# Shaping a minibinder against a DUF2508 family protein

Our target is a DUF2508 family protein from Bacillaceae.

Target sequence: MLGMLISEIEQKELEYIIKREMEEILLDIESDYIDPLIKNAMMERYQVLFQLFRRIANQHEIVKYIR

Starting binder: MSEIELTEEEEEEIIEIYNEVSPEVEEAIENGEIFVDDDDDEDDAVFYVTLLILLLMREKARGKPRKLRIAMNILWLILIKKLTFEVERKKKNS

Predicted starting complex, target first:
Amino acid sequence: MLGMLISEIEQKELEYIIKREMEEILLDIESDYIDPLIKNAMMERYQVLFQLFRRIANQHEIVKYIR
Amino acid sequence: MSEIELTEEEEEEIIEIYNEVSPEVEEAIENGEIFVDDDDDEDDAVFYVTLLILLLMREKARGKPRKLRIAMNILWLILIKKLTFEVERKKKNS
């Protein structure tokens, strides 16, 4: 059996969690000064989360988080 | 990483999180709980490891101030790179 069996409800919960994490990264980058090297690392995490998001979210939601 | 100034207590907290999360994910990989037996899709294995680390780290991040959230973001990247490399290595050796 390939992959995890994820119910529709569990998928919606994961989508919310990932969106929340991406939004927190953006807020933490923007709320105060941040070293550019650290900012780049945080954006790298953002992109990893975005790739997770692309696999489970619909296209309408995906375009909102392209950065 | 040297640009994040952490106290000794904050460093110990970050290290404790690493030591709690890394072995749990490694055990899941070893036991095959993340479905790494399909030779056709390495992206699925990386996806599941990344998701597992996210869920474990999210629980530990609850209520942390900005400085520690930034440090945890860096820790998360270290874990992802280490453990997805281990998944890819194990799949190639199987």

Every structure and every change in binding here comes from a computational model judging predicted interfaces, not from measurement.

## Around the target's D28 and L14

Step 1, D38P+D43T+R66K, is predicted to diminish binding sharply. The binder's R66, in helix 3, hydrogen-bonds to the target's S31 and to the backbone of D28 and D32. Lysine, with fewer hydrogen-bond donors, merely rests against D28. The binder also loses its backbone hydrogen bond from position 43 to the target's R55, while loop position 38 has no lasting contact either way. Both losses plausibly matter, and we keep the starting design.

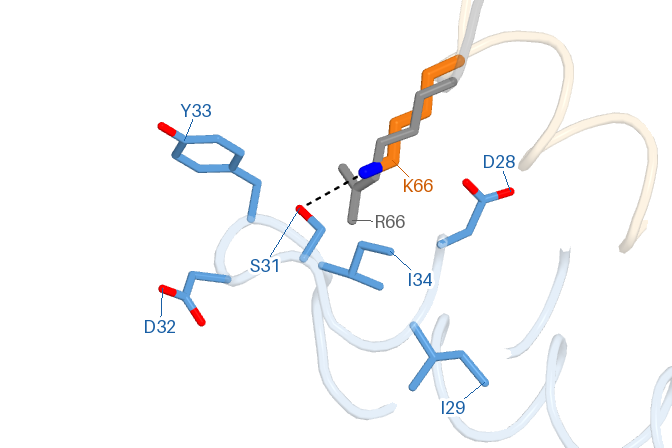
R66K near the target's D28, S31 and D32, with the old side chain gray, the new one orange and target residues blue. Here and below, any dashes link polar atoms that lie close in one sampled model; the text goes by what most predictions agree on, which may be fewer bonds.

In step 2, S2K+L51I scores above the starting design. The binder's L51, in helix 2, lies against the target's L14, and isoleucine reaches the target's L52 as well. The binder's R66 trades some contacts for a salt bridge with the target's D28, and its R69 pairs with the target's E24. Position 2 stays off the target, so a snugger hydrophobic fit at 51 is the likelier explanation. Both replacements carry forward.

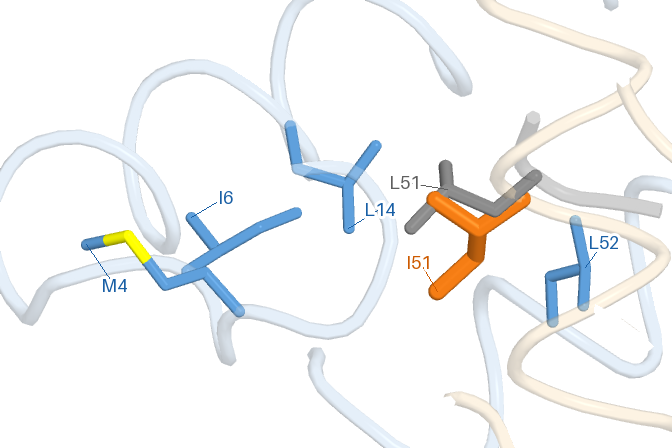
L51I beside the target's L14 and L52.

Step 3 brings A28G+L54K+R66L+I70F, which is predicted to bind far worse and is dropped. The model cannot place this binder reliably, so we reason from the old contacts. The binder's L54 touches the target's E21 and L49, and lysine might push a charge into a partly oily site. Leucine at 66 cannot pair with the target's D28, and phenylalanine at 70 may crowd the target's M42.

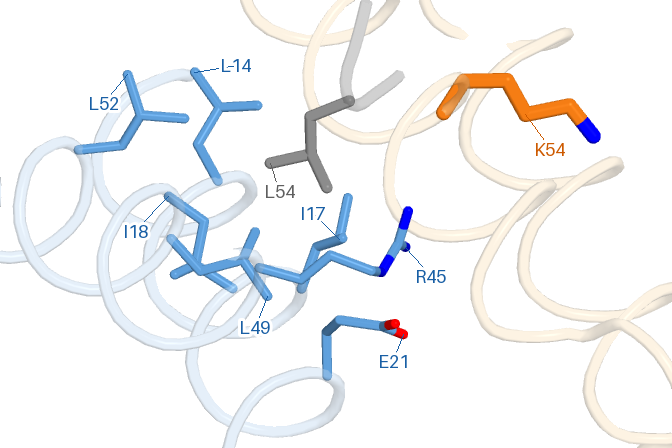
L54K among the target's I17, E21 and L49.

## Helix 3 and the target's A41 to R45

Step 4, E24R+L55S+I74F+L77V, scores far below the best design so far. The binder's F74 actually gains contact, spreading over the target's L37, I38 and A41. But shortening the binder's L77 to valine gives up the target's A41 and R45, leaving only E44, and serine at 55 loses a faint touch on the target's I17. Added contact, then, is no guarantee of a better design, and we discard the set.

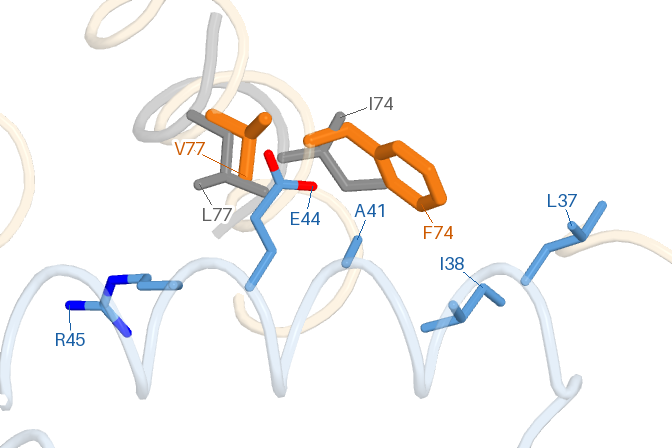
L77V and I74F facing the target's L37, I38, A41, E44 and R45.

For step 5, I70L+K81R+R89Q, the prediction is strongly deleterious. No dependable complex emerges. The binder's I70 meets the target's M42, its K81 pairs with the target's E44, and its R89 has no regular partner. The replacements at 70 and 81 preserve the chemistry, so the contacts do not explain the result. Nothing is kept.

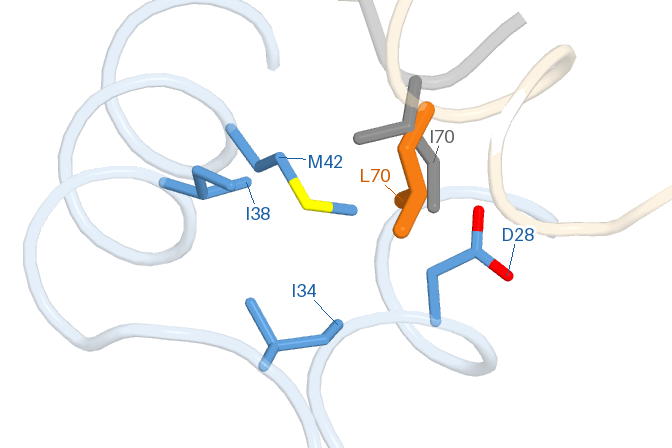
I70L near the target's D28 and M42.

Step 6, I4T+I70L+L77N+I80V, is predicted to boost binding. Leucine at the binder's position 70 keeps the target's M42 and adds D28, so it is not harmful in every setting. At 77, asparagine exchanges some of leucine's packing for a hydrogen bond to the backbone of the target's A41, while still touching E44. Threonine at 4 swaps contact with the target's I38 for a hydrogen bond to D35, and position 80 stays clear. Polar groups may suit these partly polar surroundings, though we cannot divide the credit. This becomes the best design so far.

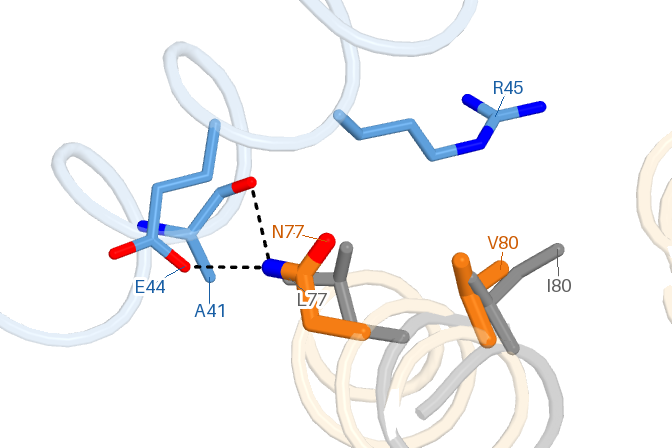
L77N and I80V with the target's A41, E44 and R45.

With M1P+W76F+K81R, step 7 is predicted to bind much worse, and we set it aside. The binder's M1 touches the target's P36, its W76 covers the target's R45, V48 and L49, and its K81 pairs with the target's E44. The variant has no trustworthy bound arrangement, so we cannot see which contact gives way.

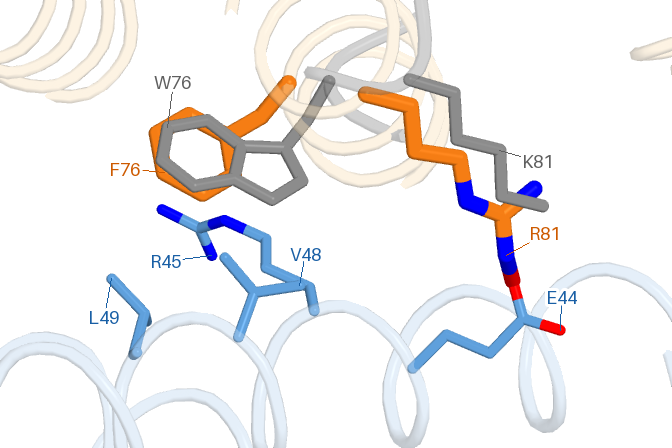
W76F and K81R beside the target's E44, R45, V48 and L49.

## The salt bridges and their neighbors

Step 8, E33F+D44W, is predicted to diminish binding. The binder's D44, in helix 2, forms a salt bridge with the target's R55. Tryptophan gives that up and leans on the target's I56, while the binder's I51 slips off the target's L52. Position 33 loses only a glancing contact with the target's L2. Extra bulk seems a poor exchange for the charge pair, so we keep neither replacement.

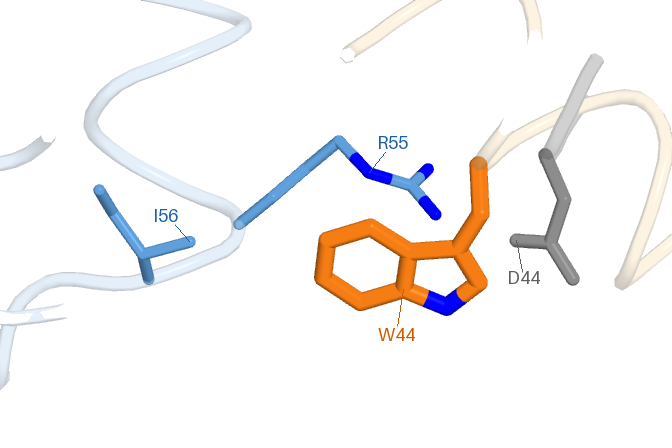
D44W next to the target's R55 and I56.

In step 9, I34V+L52E+R58E falls far below the best design so far in the scoring. The binder's R58 lies along the target's I17 and pairs with E21. Glutamate finds the target's R20 instead, but now sits close to the like charge of E21. The binder's position 52 also loses its hydrophobic contact with the target's L2, while 34 touches nothing consistently. Repulsion and lost packing probably outweigh the new salt bridge, and the variant is dropped.

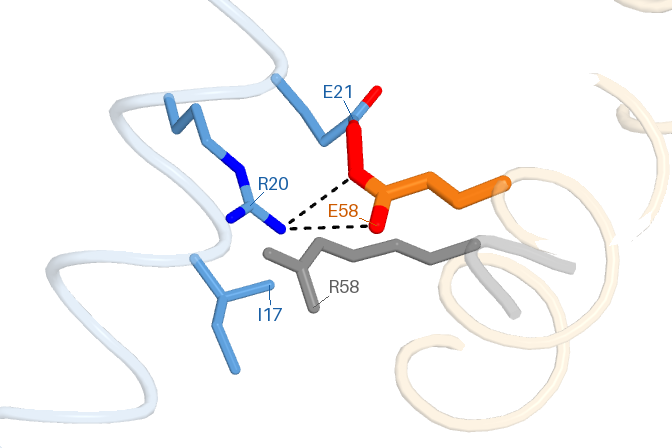
R58E among the target's I17, R20 and E21.

Step 10 tries D44E+R66I+L70K+K81F, and the predicted loss of binding is large. The model finds no convincing placement. Binder positions 66 and 81 shed the positive charges that pair with the target's D28 and E44, and lysine at 70 puts a charge where leucine meets the target's M42. Any of these could hurt, so we cannot judge the milder D44E, and we keep none.

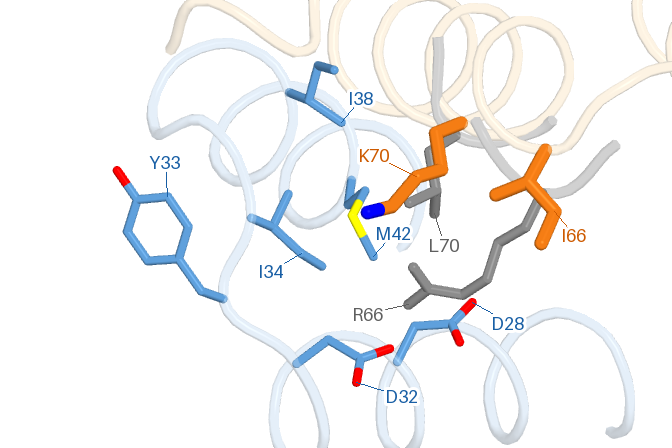
L70K and R66I near the target's D28 and M42, with the variant overlaid on the earlier design's pose.

F47E+R66H+I74Y, step 11, is predicted to be highly deleterious and is also discarded. How it would dock is unclear. The binder's F47 spans the target's L52, R55 and I56, a largely hydrophobic surface that glutamate would cover poorly. Histidine at 66 is shorter than arginine and mostly uncharged, a weak partner for the target's D28. Tyrosine at 74 adds bulk by the target's L37 and A41.

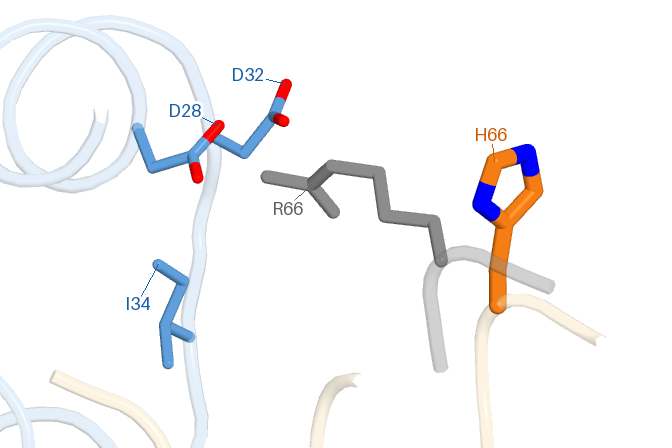
R66H near the target's D28, D32 and I34, superimposed on the earlier design's pose.

Step 12, L52Q+K81F, scores far below the best design so far, which stays. Again the bound arrangement is uncertain. Glutamine makes the binder's position 52 polar where leucine touches the target's L2, and phenylalanine at 81 cannot form the salt bridge with the target's E44. Both echo earlier steps, but neither is tested alone.

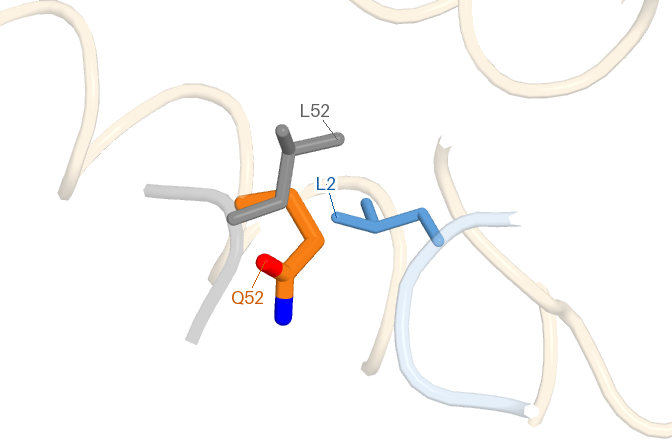
L52Q by the target's L2, shown in the earlier design's pose.

## Across the target's R45 to I56

Step 13, Y48A+W76F+K81R, is predicted to be beneficial. The binder's F76 keeps the target's R45 and V48 but lets go of L49. Its R81 preserves the salt bridge with the target's E44, and its N77 gains contact with the target's R45. Alanine at 48 gives up tyrosine's contact with the target's G3.

Now recall step 7, which makes the same replacements at 76 and 81 in the same parent. The difference is Y48A here and M1P there, so the proline may hurt, the alanine may help, or both. All three of this step's replacements carry forward.

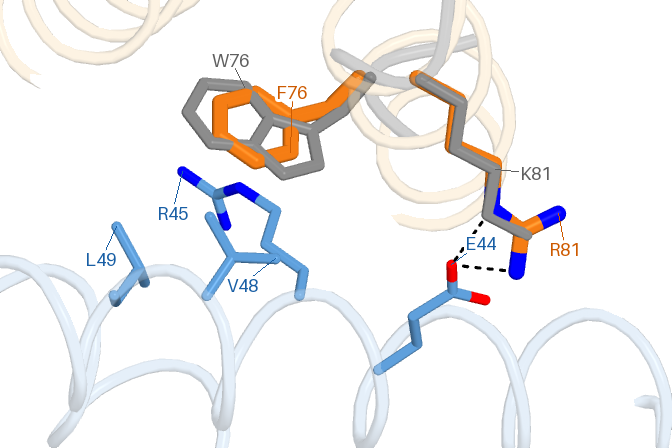
W76F and K81R facing the target's E44, R45, V48 and L49.

For step 14, T50Y+L55W+R81S, the model predicts much worse binding and offers no reliable complex. The binder's T50 and L55 sit against the target's L52 and L14, respectively, where large rings may not fit. Serine at 81 also removes the charge facing the target's E44. We leave these behind.

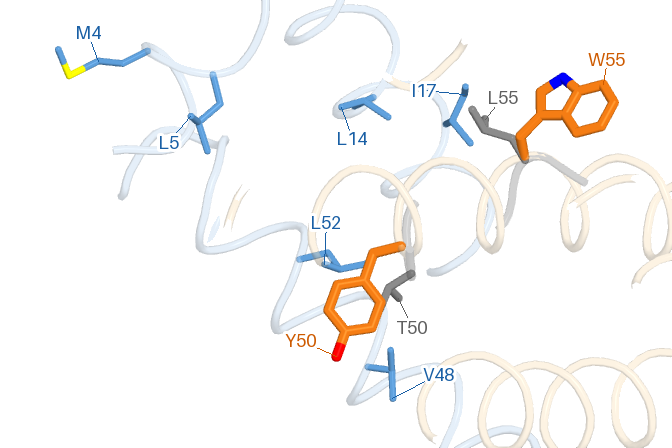
L55W and T50Y near the target's L14, I17, V48 and L52.

Step 15, I34L+D44F+F47D+N77K, is predicted to diminish binding severely, and is not kept. With no settled placement, we can only infer why. The binder loses the acid that pairs with the target's R55 and the ring that covers the target's L52 and I56. Lysine at 77 may also be unable to reproduce asparagine's hydrogen bond to the target's A41 backbone.

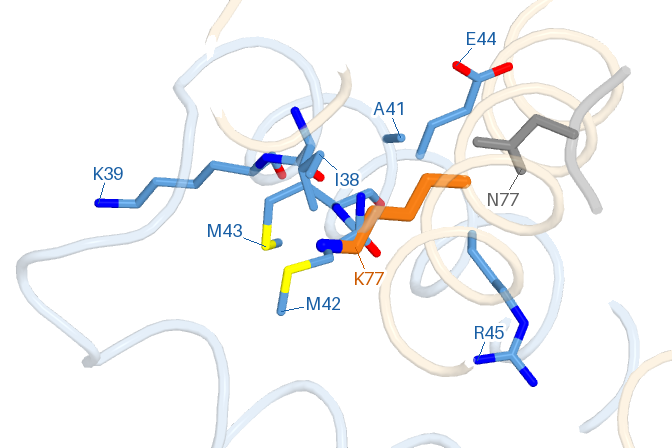
N77K around the target's A41, E44 and R45, laid over the earlier design's pose.

D44L+L55E+F76Y, in step 16, scores well below the best design so far, by a wide margin, and is dropped. Its position on the target is unresolved. Leucine at the binder's 44 cannot pair with the target's R55, glutamate at 55 brings a charge to the target's oily L14, and tyrosine at 76 adds a hydroxyl near the target's R45 and V48.

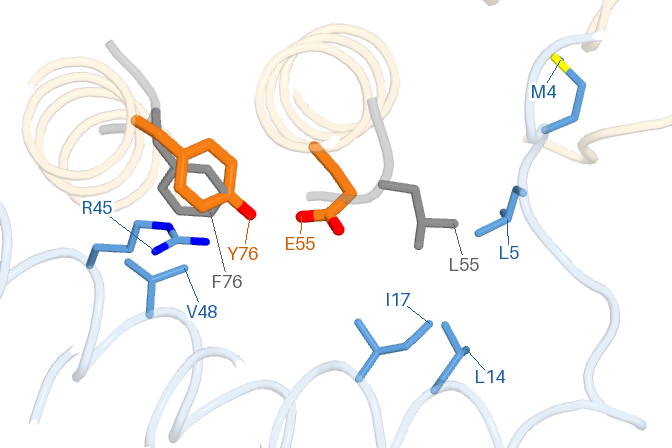
F76Y and L55E near the target's L14, R45 and V48, placed in the earlier design's pose.

## The periphery and the face toward A41

Step 17, I15E+L83H, is predicted to bind far worse, with no credible docked structure. Neither binder position regularly touches the target, so the contacts offer no explanation. These hydrophobic side chains may support the binder's own helices, and we retain the originals.

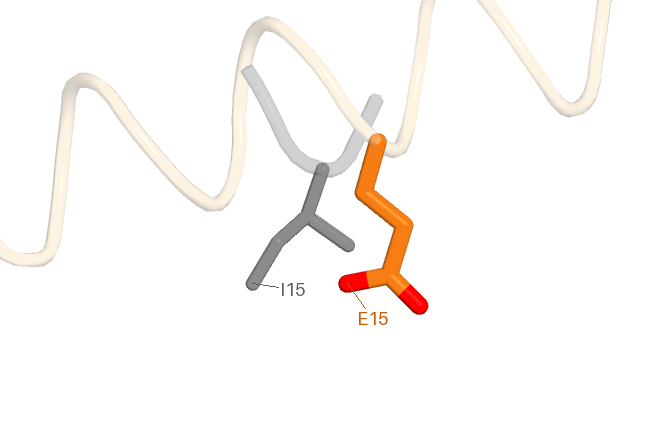
I15E in the earlier design's pose, with no target residue close enough to draw.

In step 18, L56W+R66H+I74M+N77Y is predicted to be strongly deleterious. The model cannot settle on a complex. Histidine at the binder's 66 again jeopardizes the salt bridge with the target's D28. Positions 74 and 77 both meet the target's A41, where methionine and tyrosine may fit badly, and tryptophan at 56 could disturb the binder itself. None carries forward.

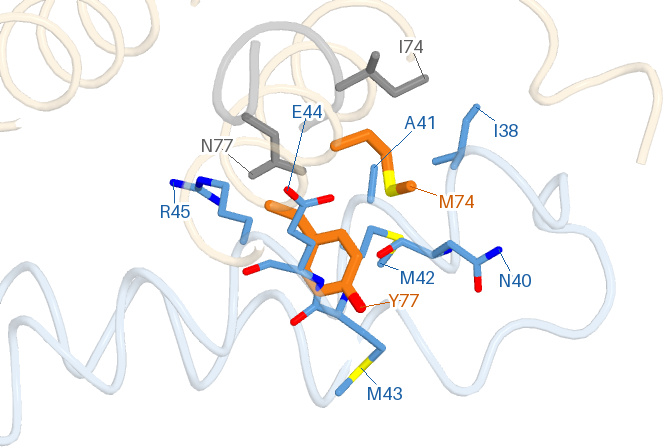
N77Y and I74M around the target's A41, E44 and R45, overlaid on the earlier design's pose.

Step 19, D40T+L75A, scores far below the best design so far and is discarded. Its placement is doubtful, although neither the binder's loop residue D40 nor its helix 3 residue L75 has a lasting target contact. An effect on the fold is possible, but the contacts cannot tell us.

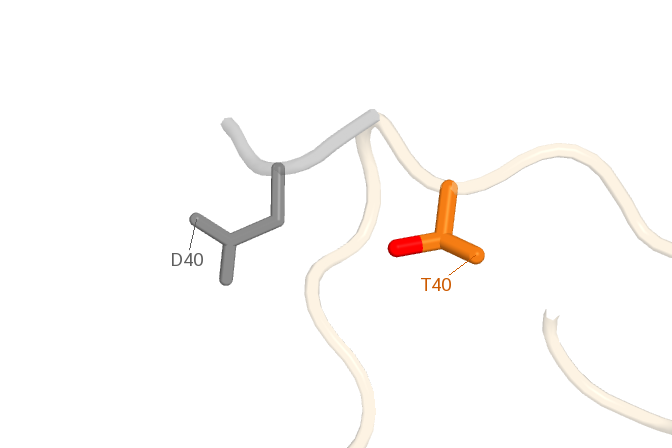
D40T set in the earlier design's pose, with no target residue near enough to show.

## What this target wants

The best design overall comes from step 13 and carries S2K+I4T+Y48A+L51I+I70L+W76F+L77N+I80V+K81R. Its modelled interface is confident, and it is predicted to bind far better than the start.

Final binder: MKETELTEEEEEEIIEIYNEVSPEVEEAIENGEIFVDDDDDEDDAVFAVTILILLLMREKARGKPRKLRLAMNILFNILVRKLTFEVERKKKNS

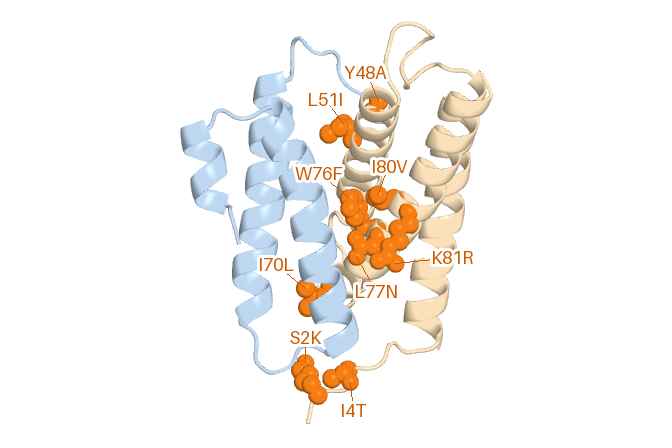
The whole final complex, with the target pale blue, the binder pale orange and side chains that differ from the start as orange spheres.

The predictions favor a hydrophobic center on two binder helices. In helix 2, F47, T50, I51, L54 and L55 cover the target's L14, L49, L52 and I56. In helix 3, L70, I74 and F76 meet the target's M42, A41 and V48. Among them, the binder's N73 and N77 supply neutral hydrogen bonds to the target's R45 and the A41 backbone.

Around that center, the predictions favor complementary charges: an acid at the binder's 44 for the target's R55, arginines at 58 and 66 for the target's E21 and D28, and arginine or lysine at 81 for the target's E44.

They argue against breaking those pairs, adding charge to the hydrophobic center, enlarging its smaller side chains into rings, or assuming that positions away from the target are free to change. Because every step combines replacements, these remain inferences about individual positions.